Researcher: The target is a substrate-binding domain-containing protein from Pseudomonadota, possibly just one domain of it. The site combines helical surface with nearby loops, and the binder is a nanobody.

Target sequence: LISDLVITMPDAASLQLGRYALNEILLRQPELDAVICSHEEIALGIMFECQRRLLKIPGNIAVACLDGSDSCDQTHPTLTSIRIDYKKMGIETGKLLIGLLNNNHDESEESRIVQFNYQIELRQST

Starting nanobody: QVQLQESGGGLVQAGGSLRLSCAGSGRTISTDFMAWFRQAPGKEREFVSSISPDGSYIVYRDSVKGRFTIARDNAANAVYLQMNSLKPEDTAVYYCAALPDYTPTVYWGQGTQVTVSS

Backbone model:
Amino acid sequence: LISDLVITMPDAASLQLGRYALNEILLRQPELDAVICSHEEIALGIMFECQRRLLKIPGNIAVACLDGSDSCDQTHPTLTSIRIDYKKMGIETGKLLIGLLNNNHDESEESRIVQFNYQIELRQST
Amino acid sequence: QVQLQESGGGLVQAGGSLRLSCAGSGRTISTDFMAWFRQAPGKEREFVSSISPDGSYIVYRDSVKGRFTIARDNAANAVYLQMNSLKPEDTAVYYCAALPDYTPTVYWGQGTQVTVSS
């Protein structure tokens, strides 16, 4: 994804929005060769439109999505996804807060930045 | 091979209105995504608006939202841009563009000049 083009969806993701998003990309930035989608359904719609237009994935355009489901293993090509463990993040945030409430002393001198990893599940679409 | 011809440009005072037309020939454009772009002297061509083949998905550049309206008439093989509340910064050559259903290649018209005087 080139950083200058962000396509904002209506309230609900859909396959149709993914198809239309690809067409907007082709109109506005035809040199773009990668897209990251906020929803799996958007990515699927883009992939179907590429098939209609005989655009190769990833050869002409690479496609990835955030928080993909098990469906990412079933598509053709299989869909690269990026996962963030929000539950673990919530648990670690809660542990830190409880620790601060129970220790009203110099423990606050340690870093209060907790870094969480994301996991990229590389597949055929990138 | 689609040929696109823009018309309706001209000189208008700030606050005024113009309606641009884009006529397709050589083939029907009813299955194409259609768009308007503009280019001011010394600047890069910039996106203005786009419309899906069935008219259900429309995008506007933020600076023209609420002032410009894109529409299409597939029976007339044409696309329109209604421009209201025009500002001097809207001065540019306006281009019609078509993205055919079967190709990633965008086809361009020749452009029509819009000049907005203060």

Modeller: The structures and binding effects here are all computed, and however plausible, none is measured. Numbering runs sequentially along each chain, not by an antibody scheme. Each design is compared with the parent sequence, the best so far.

Researcher: Give me a call on Y to W at position 57 in CDR2 and P to W at 104 in CDR3: keep, cut or indifferent?

Modeller: Indifferent; predicted binding is flat, so the parent stays. Y57 lies against target L17 and Y20 and hydrogen-bonds to E24. Tryptophan reaches further, to target I7, M9 and P10, but loses that bond, which binder S50 picks up. W104 meets target L26 and L55, just as proline does.

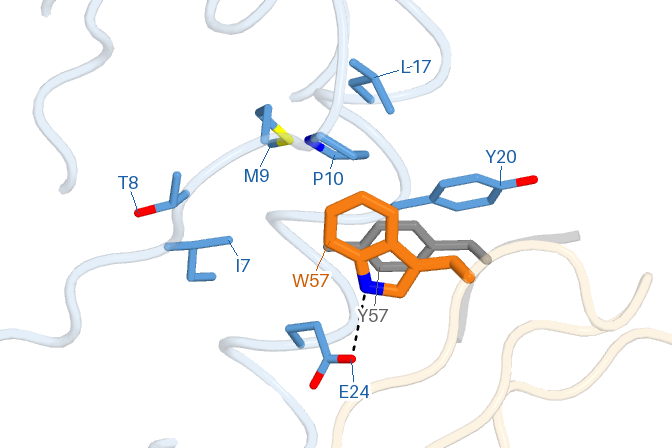
Y to W at position 57 near target I7, P10, L17, Y20 and E24, with the old side chain gray, the new orange and target residues blue. Each close-up shows one of several predicted models, with close polar atoms joined by dashes; a bond that most other predictions lack is treated as absent in the text.

Researcher: What's the binding outcome of Y to I at 57 with Y to Q at 102 in CDR3?

Modeller: A predicted reduction. Isoleucine touches target M9 and Y20 but gives up L17 and, lacking a hydroxyl, the E24 bond. Position 102 is peripheral either way, so the lost ring is the likelier cause.

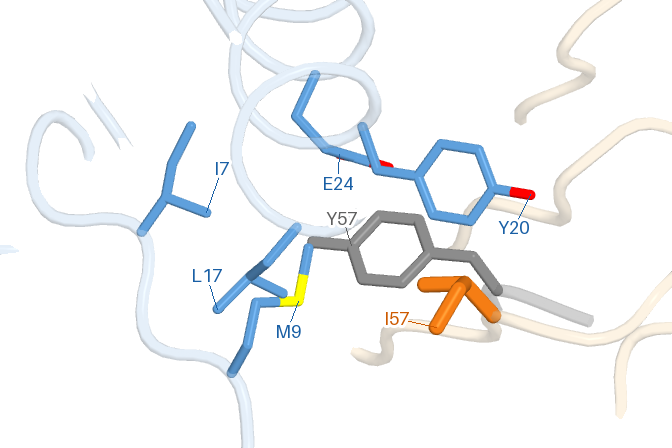
Y to I at position 57, with target M9, L17, Y20 and E24.

Researcher: Do G to D at 55 in CDR2 and P to N at 104 compromise recognition?

Modeller: No, predicted recognition improves, and this becomes the parent sequence. Asparagine trades proline's contact with target L26 for hydrogen bonds to R53's side chain and backbone, while retaining L55. Binder D101 loses a salt bridge to target R52, but also an unfavorable approach to E49. Position 55 makes no lasting contact before or after, so N104 looks responsible, though it isn't tested alone.

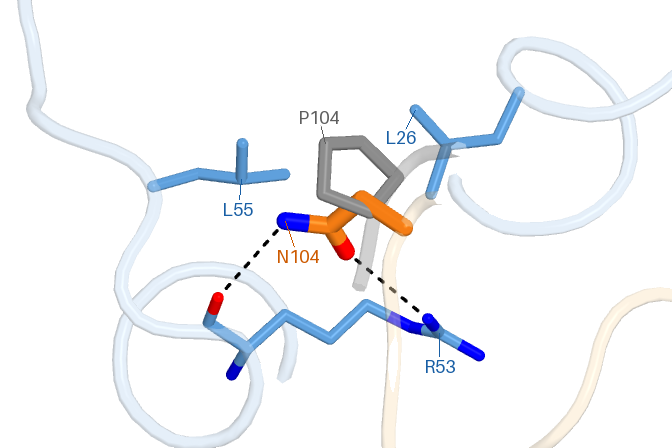
P to N at position 104, with target L26, R53 and L55.

Researcher: Evaluate F to S at 33 in CDR1, with D to W at 54 and V to W at 59 in CDR2.

Modeller: It probably outperforms the parent, and all three carry forward. V59 only grazes the target, whereas W59 spreads across I7, P10, L17, Y20 and E24 and hydrogen-bonds to T8's backbone. S33 exchanges phenylalanine's contacts with target Y20 and L27 for a hydrogen bond to N23. W54 forfeits aspartate's bonds to target Q16 and Y20, while binder P53 gains contact with Y20 and Y57 bonds to S14. The credit belongs to the combination.

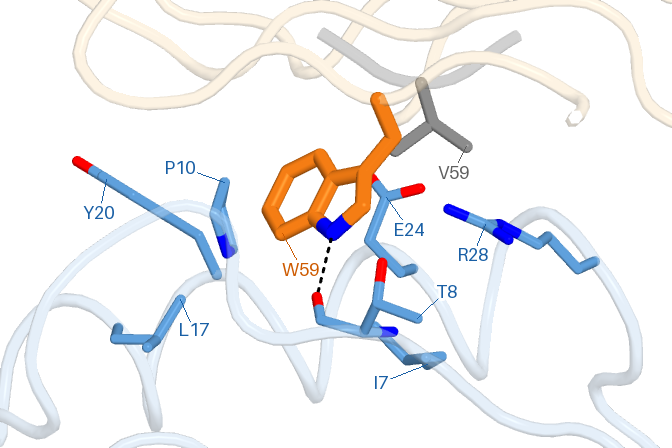
V to W at position 59, with target I7, T8, P10, L17, Y20 and E24.

Researcher: Do S to G at 50 in CDR2 and Y to I at 57 sacrifice binding strength?

Modeller: Yes, predicted strength falls sharply, with no reliable placement on the target. In the parent, S50 bonds to target E24, and Y57 nestles among P10, D11 and Y20 while bonding to S14, Q16 and L17's backbone. Neither replacement has a polar side chain, which may explain the loss.

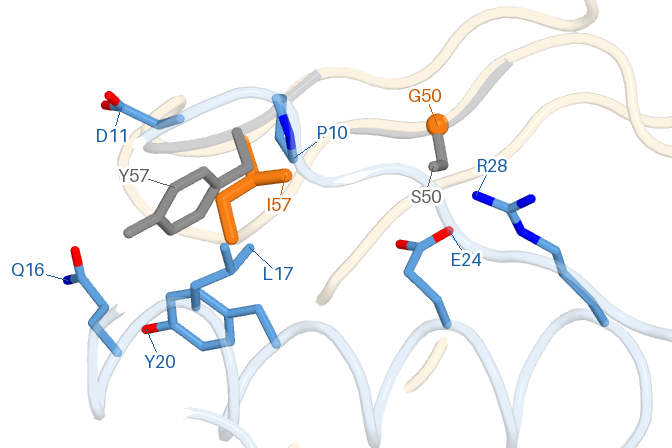
Y to I at position 57 and S to G at 50, laid onto the parent's pose near target Q16, L17, Y20 and E24.

Researcher: Is the design with S to P at 56, L to M at 99 and V to I at 106 predicted to bind more strongly?

Modeller: No, it appears to bind far more weakly. In CDR3, M99 keeps leucine's contacts with target N23, L26 and L27 but drops R53, and I106 adds P30 to L27. P56 loses serine's faint contacts and might distort CDR2. These modest contact changes don't explain so large a drop.

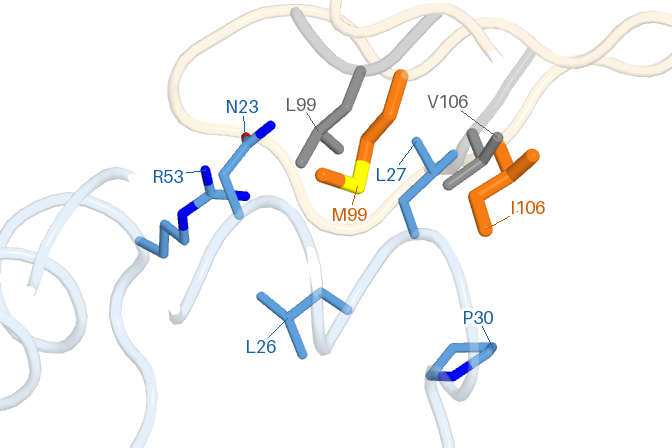
L to M at position 99 and V to I at 106, with target L26, L27, P30 and R53.

Researcher: Keep, cut or indifferent on S to T at 33 and N to S at 104?

Modeller: Cut; predicted binding worsens. Threonine preserves the bond to target N23 and adds contact with L27. S104 loses asparagine's bonds to target R53, probably because it is too short.

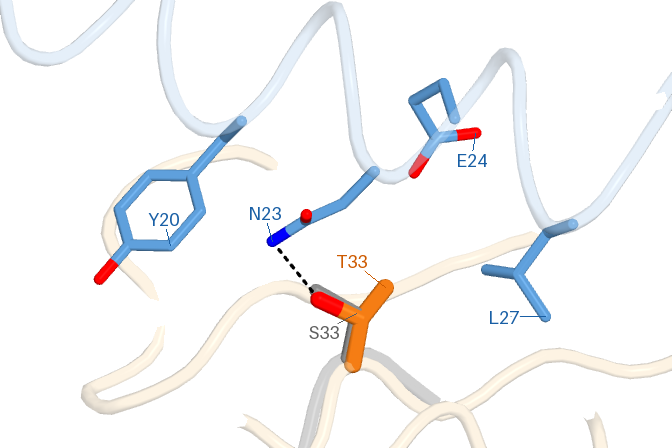
S to T at position 33, with target N23 and L27.

Researcher: What comes of S to Y at 50 with T to Q at 103 in CDR3?

Modeller: A large predicted reduction. Tyrosine replaces serine's bond to target E24 with bulk against N23, E24 and L27. The binder shifts, and S33 loses target N23, suggesting crowding. Q103 keeps the bond to target R53, which uses the binder's backbone.

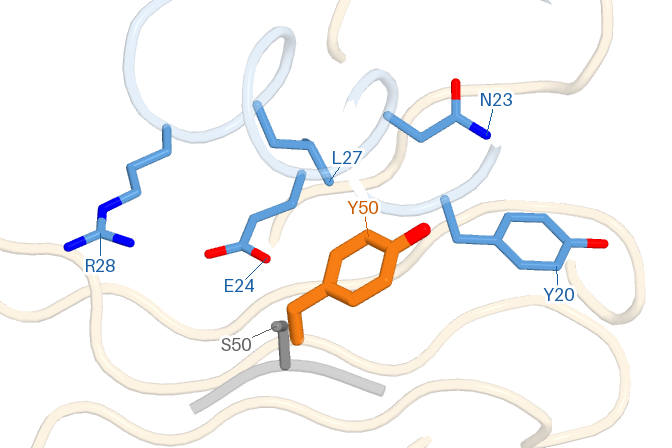
S to Y at position 50, with target N23, E24 and L27.

Researcher: Do S to R at 52, S to T at 56 and W to F at 59 compromise recognition?

Modeller: Yes, severely in the prediction. Arginine still touches target Y20 but brings positive charge near R19. Phenylalanine lacks tryptophan's ring NH and loses the bond to target T8, along with I7, L17 and Y20. Position 56 stays marginal, so the other two seem likelier culprits.

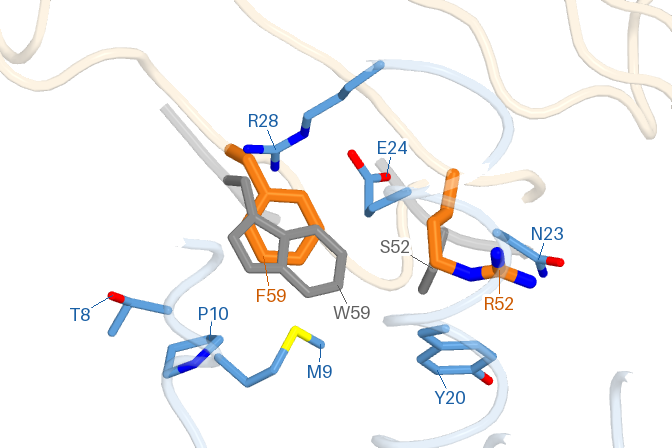
W to F at position 59 and S to R at 52, with target T8, P10, Y20 and E24.

Researcher: How does S to R at 33 with Y to I at 57 compare with the parent?

Modeller: It probably underperforms by a wide margin, and no dependable complex emerges. Arginine may be too long for serine's place beside target N23, and isoleucine cannot reproduce Y57's hydrogen bonds.

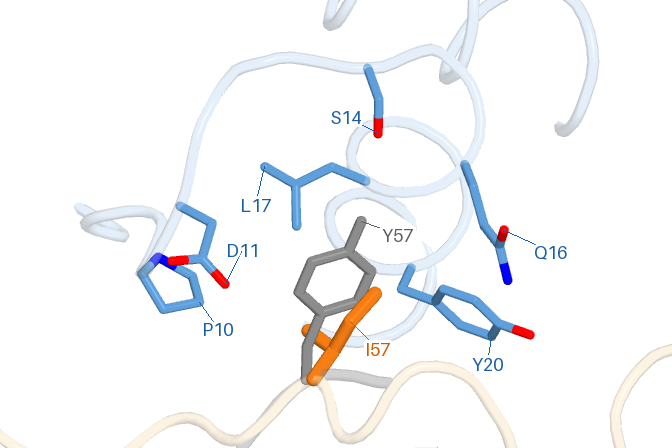
Y to I at position 57, with target S14, Q16, L17 and Y20.

Researcher: Do S to L at 33, A to L at 98 and T to D at 103 sacrifice strength?

Modeller: Yes, predicted strength drops. L33 touches target N23 and L27 but cannot form serine's bond. In CDR3, L98 loses alanine's slight contact with target L27, while D103 retains the backbone bond. Binder W59 loses target P10, L17 and Y20, so added bulk may disturb the fit elsewhere.

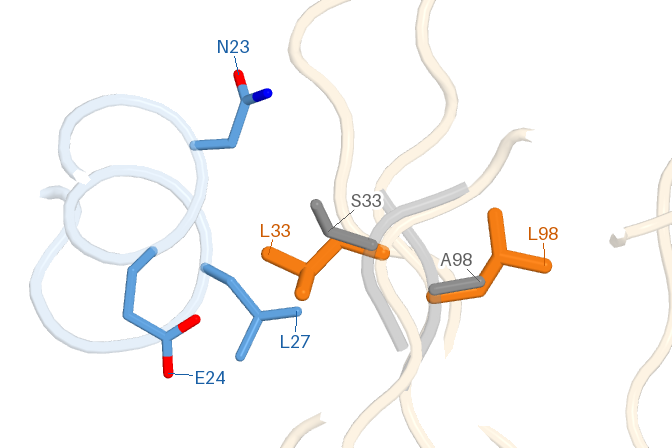
S to L at position 33 and A to L at 98, with target N23, E24 and L27.

Researcher: Is S to I at 33 with S to R at 52 predicted to bind more strongly?

Modeller: No, it appears far weaker. Isoleucine meets target N23 without serine's bond, and arginine maintains contact with Y20. Binder P53 loses that ring, and Y57 loses its bonds to target S14 and Q16, suggesting that CDR2 sits less well.

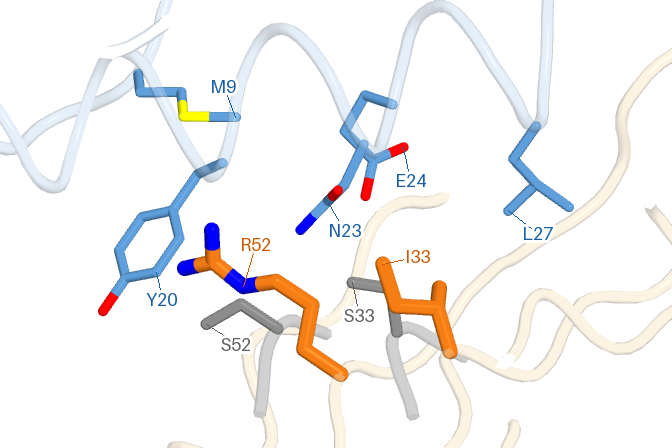
S to I at position 33 and S to R at 52, with target Y20 and N23.

Researcher: Give me a call on S to Q at 50, W to Y at 59 and V to P at 106.

Modeller: Cut; predicted binding worsens greatly, with no trustworthy binding arrangement. The substitutions disturb S50's bond to target E24, W59's broad footprint and V106's contact with target L27 all at once, so their effects can't be separated.

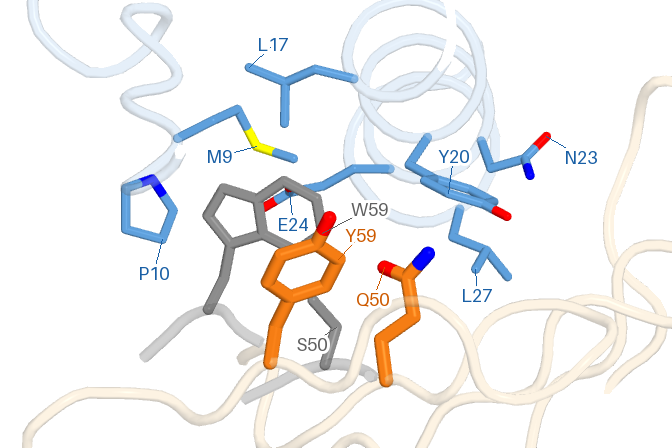
W to Y at position 59 and S to Q at 50, with target P10, L17, Y20 and E24.

Researcher: What's the outcome of S to Y at 52, W to V at 59 and T to S at 103?

Modeller: A predicted reduction. Y52 extends from target Y20 to N23 and bonds to E24, and S103 keeps the backbone bond. Valine retains only target I7 and E24 from tryptophan's footprint, a loss that may outweigh those gains.

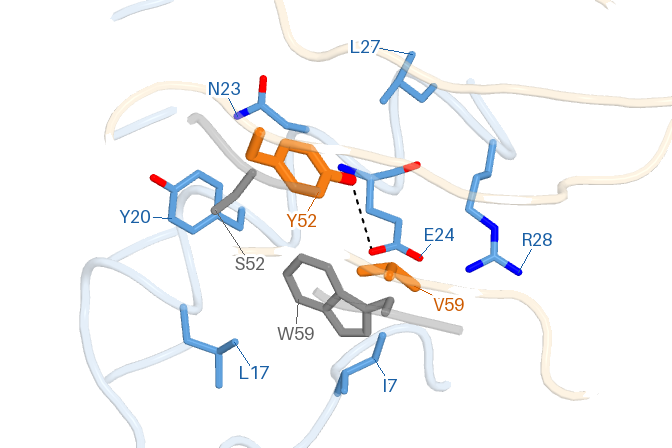
W to V at position 59 and S to Y at 52, with target I7, L17, Y20 and E24.

Researcher: Do S to F at 33 and W to V at 59 compromise recognition?

Modeller: Yes, predicted recognition suffers. F33 regains target Y20 but loses the N23 bond, and V59 merely brushes E24 and R28. These reversions leave W54 in place, suggesting that the earlier gain relies on S33, W59 or both.

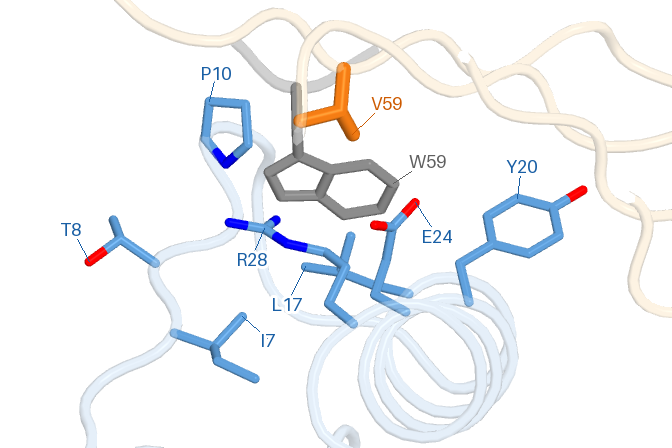
W to V at position 59, with target T8, P10, Y20, E24 and R28.

Researcher: Evaluate S to R at 33 with W to V at 59.

Modeller: It probably underperforms the parent badly. Arginine forms a salt bridge with target E24 but loses serine's N23 bond, and valine again hardly reaches the target. Only position 33 differs from the previous design, so arginine seems to fit worse than phenylalanine despite the charge pairing.

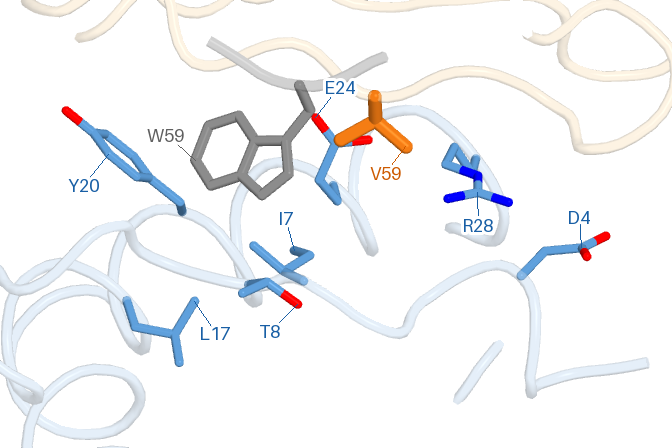
W to V at position 59, with target I7, L17, Y20, E24 and R28.

Researcher: Which design is best overall, and what does this target want?

Modeller: The best has F to S at 33, D to W at 54, G to D at 55, V to W at 59 and P to N at 104. It is predicted to bind far better than the start, with moderate confidence in the interface.

Final sequence: QVQLQESGGGLVQAGGSLRLSCAGSGRTISTDSMAWFRQAPGKEREFVSSISPWDSYIWYRDSVKGRFTIARDNAANAVYLQMNSLKPEDTAVYYCAALPDYTNTVYWGQGTQVTVSS

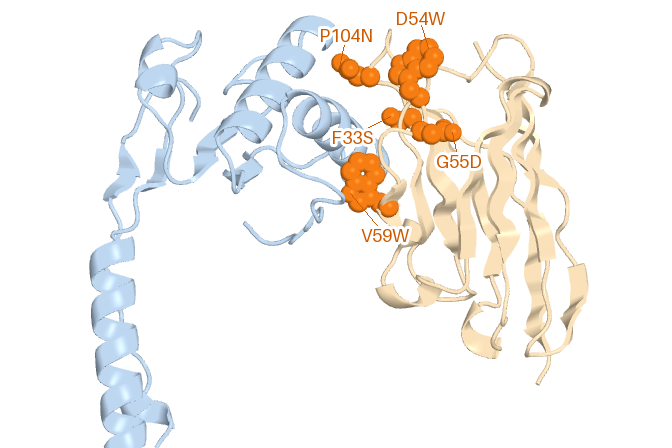
The whole final complex, with the target pale blue, the binder pale orange and side chains that differ from the start as orange spheres.

Modeller: The predictions favor large aromatics that also hydrogen-bond at binder positions 57 and 59, with tyrosine and tryptophan covering the target around P10, L17 and Y20. They favor small serines at 33, 50 and 52, facing target N23, E24 and Y20 respectively. In CDR3, hydrophobic L99 and V106 cover target L27, while N104 and the loop's backbone bond to R53. Judging from substitutions tested in combination, they disfavor isoleucine at 57, smaller residues at 59, serine at 104 and bulk in place of those small serines, especially arginine at 33 or 52.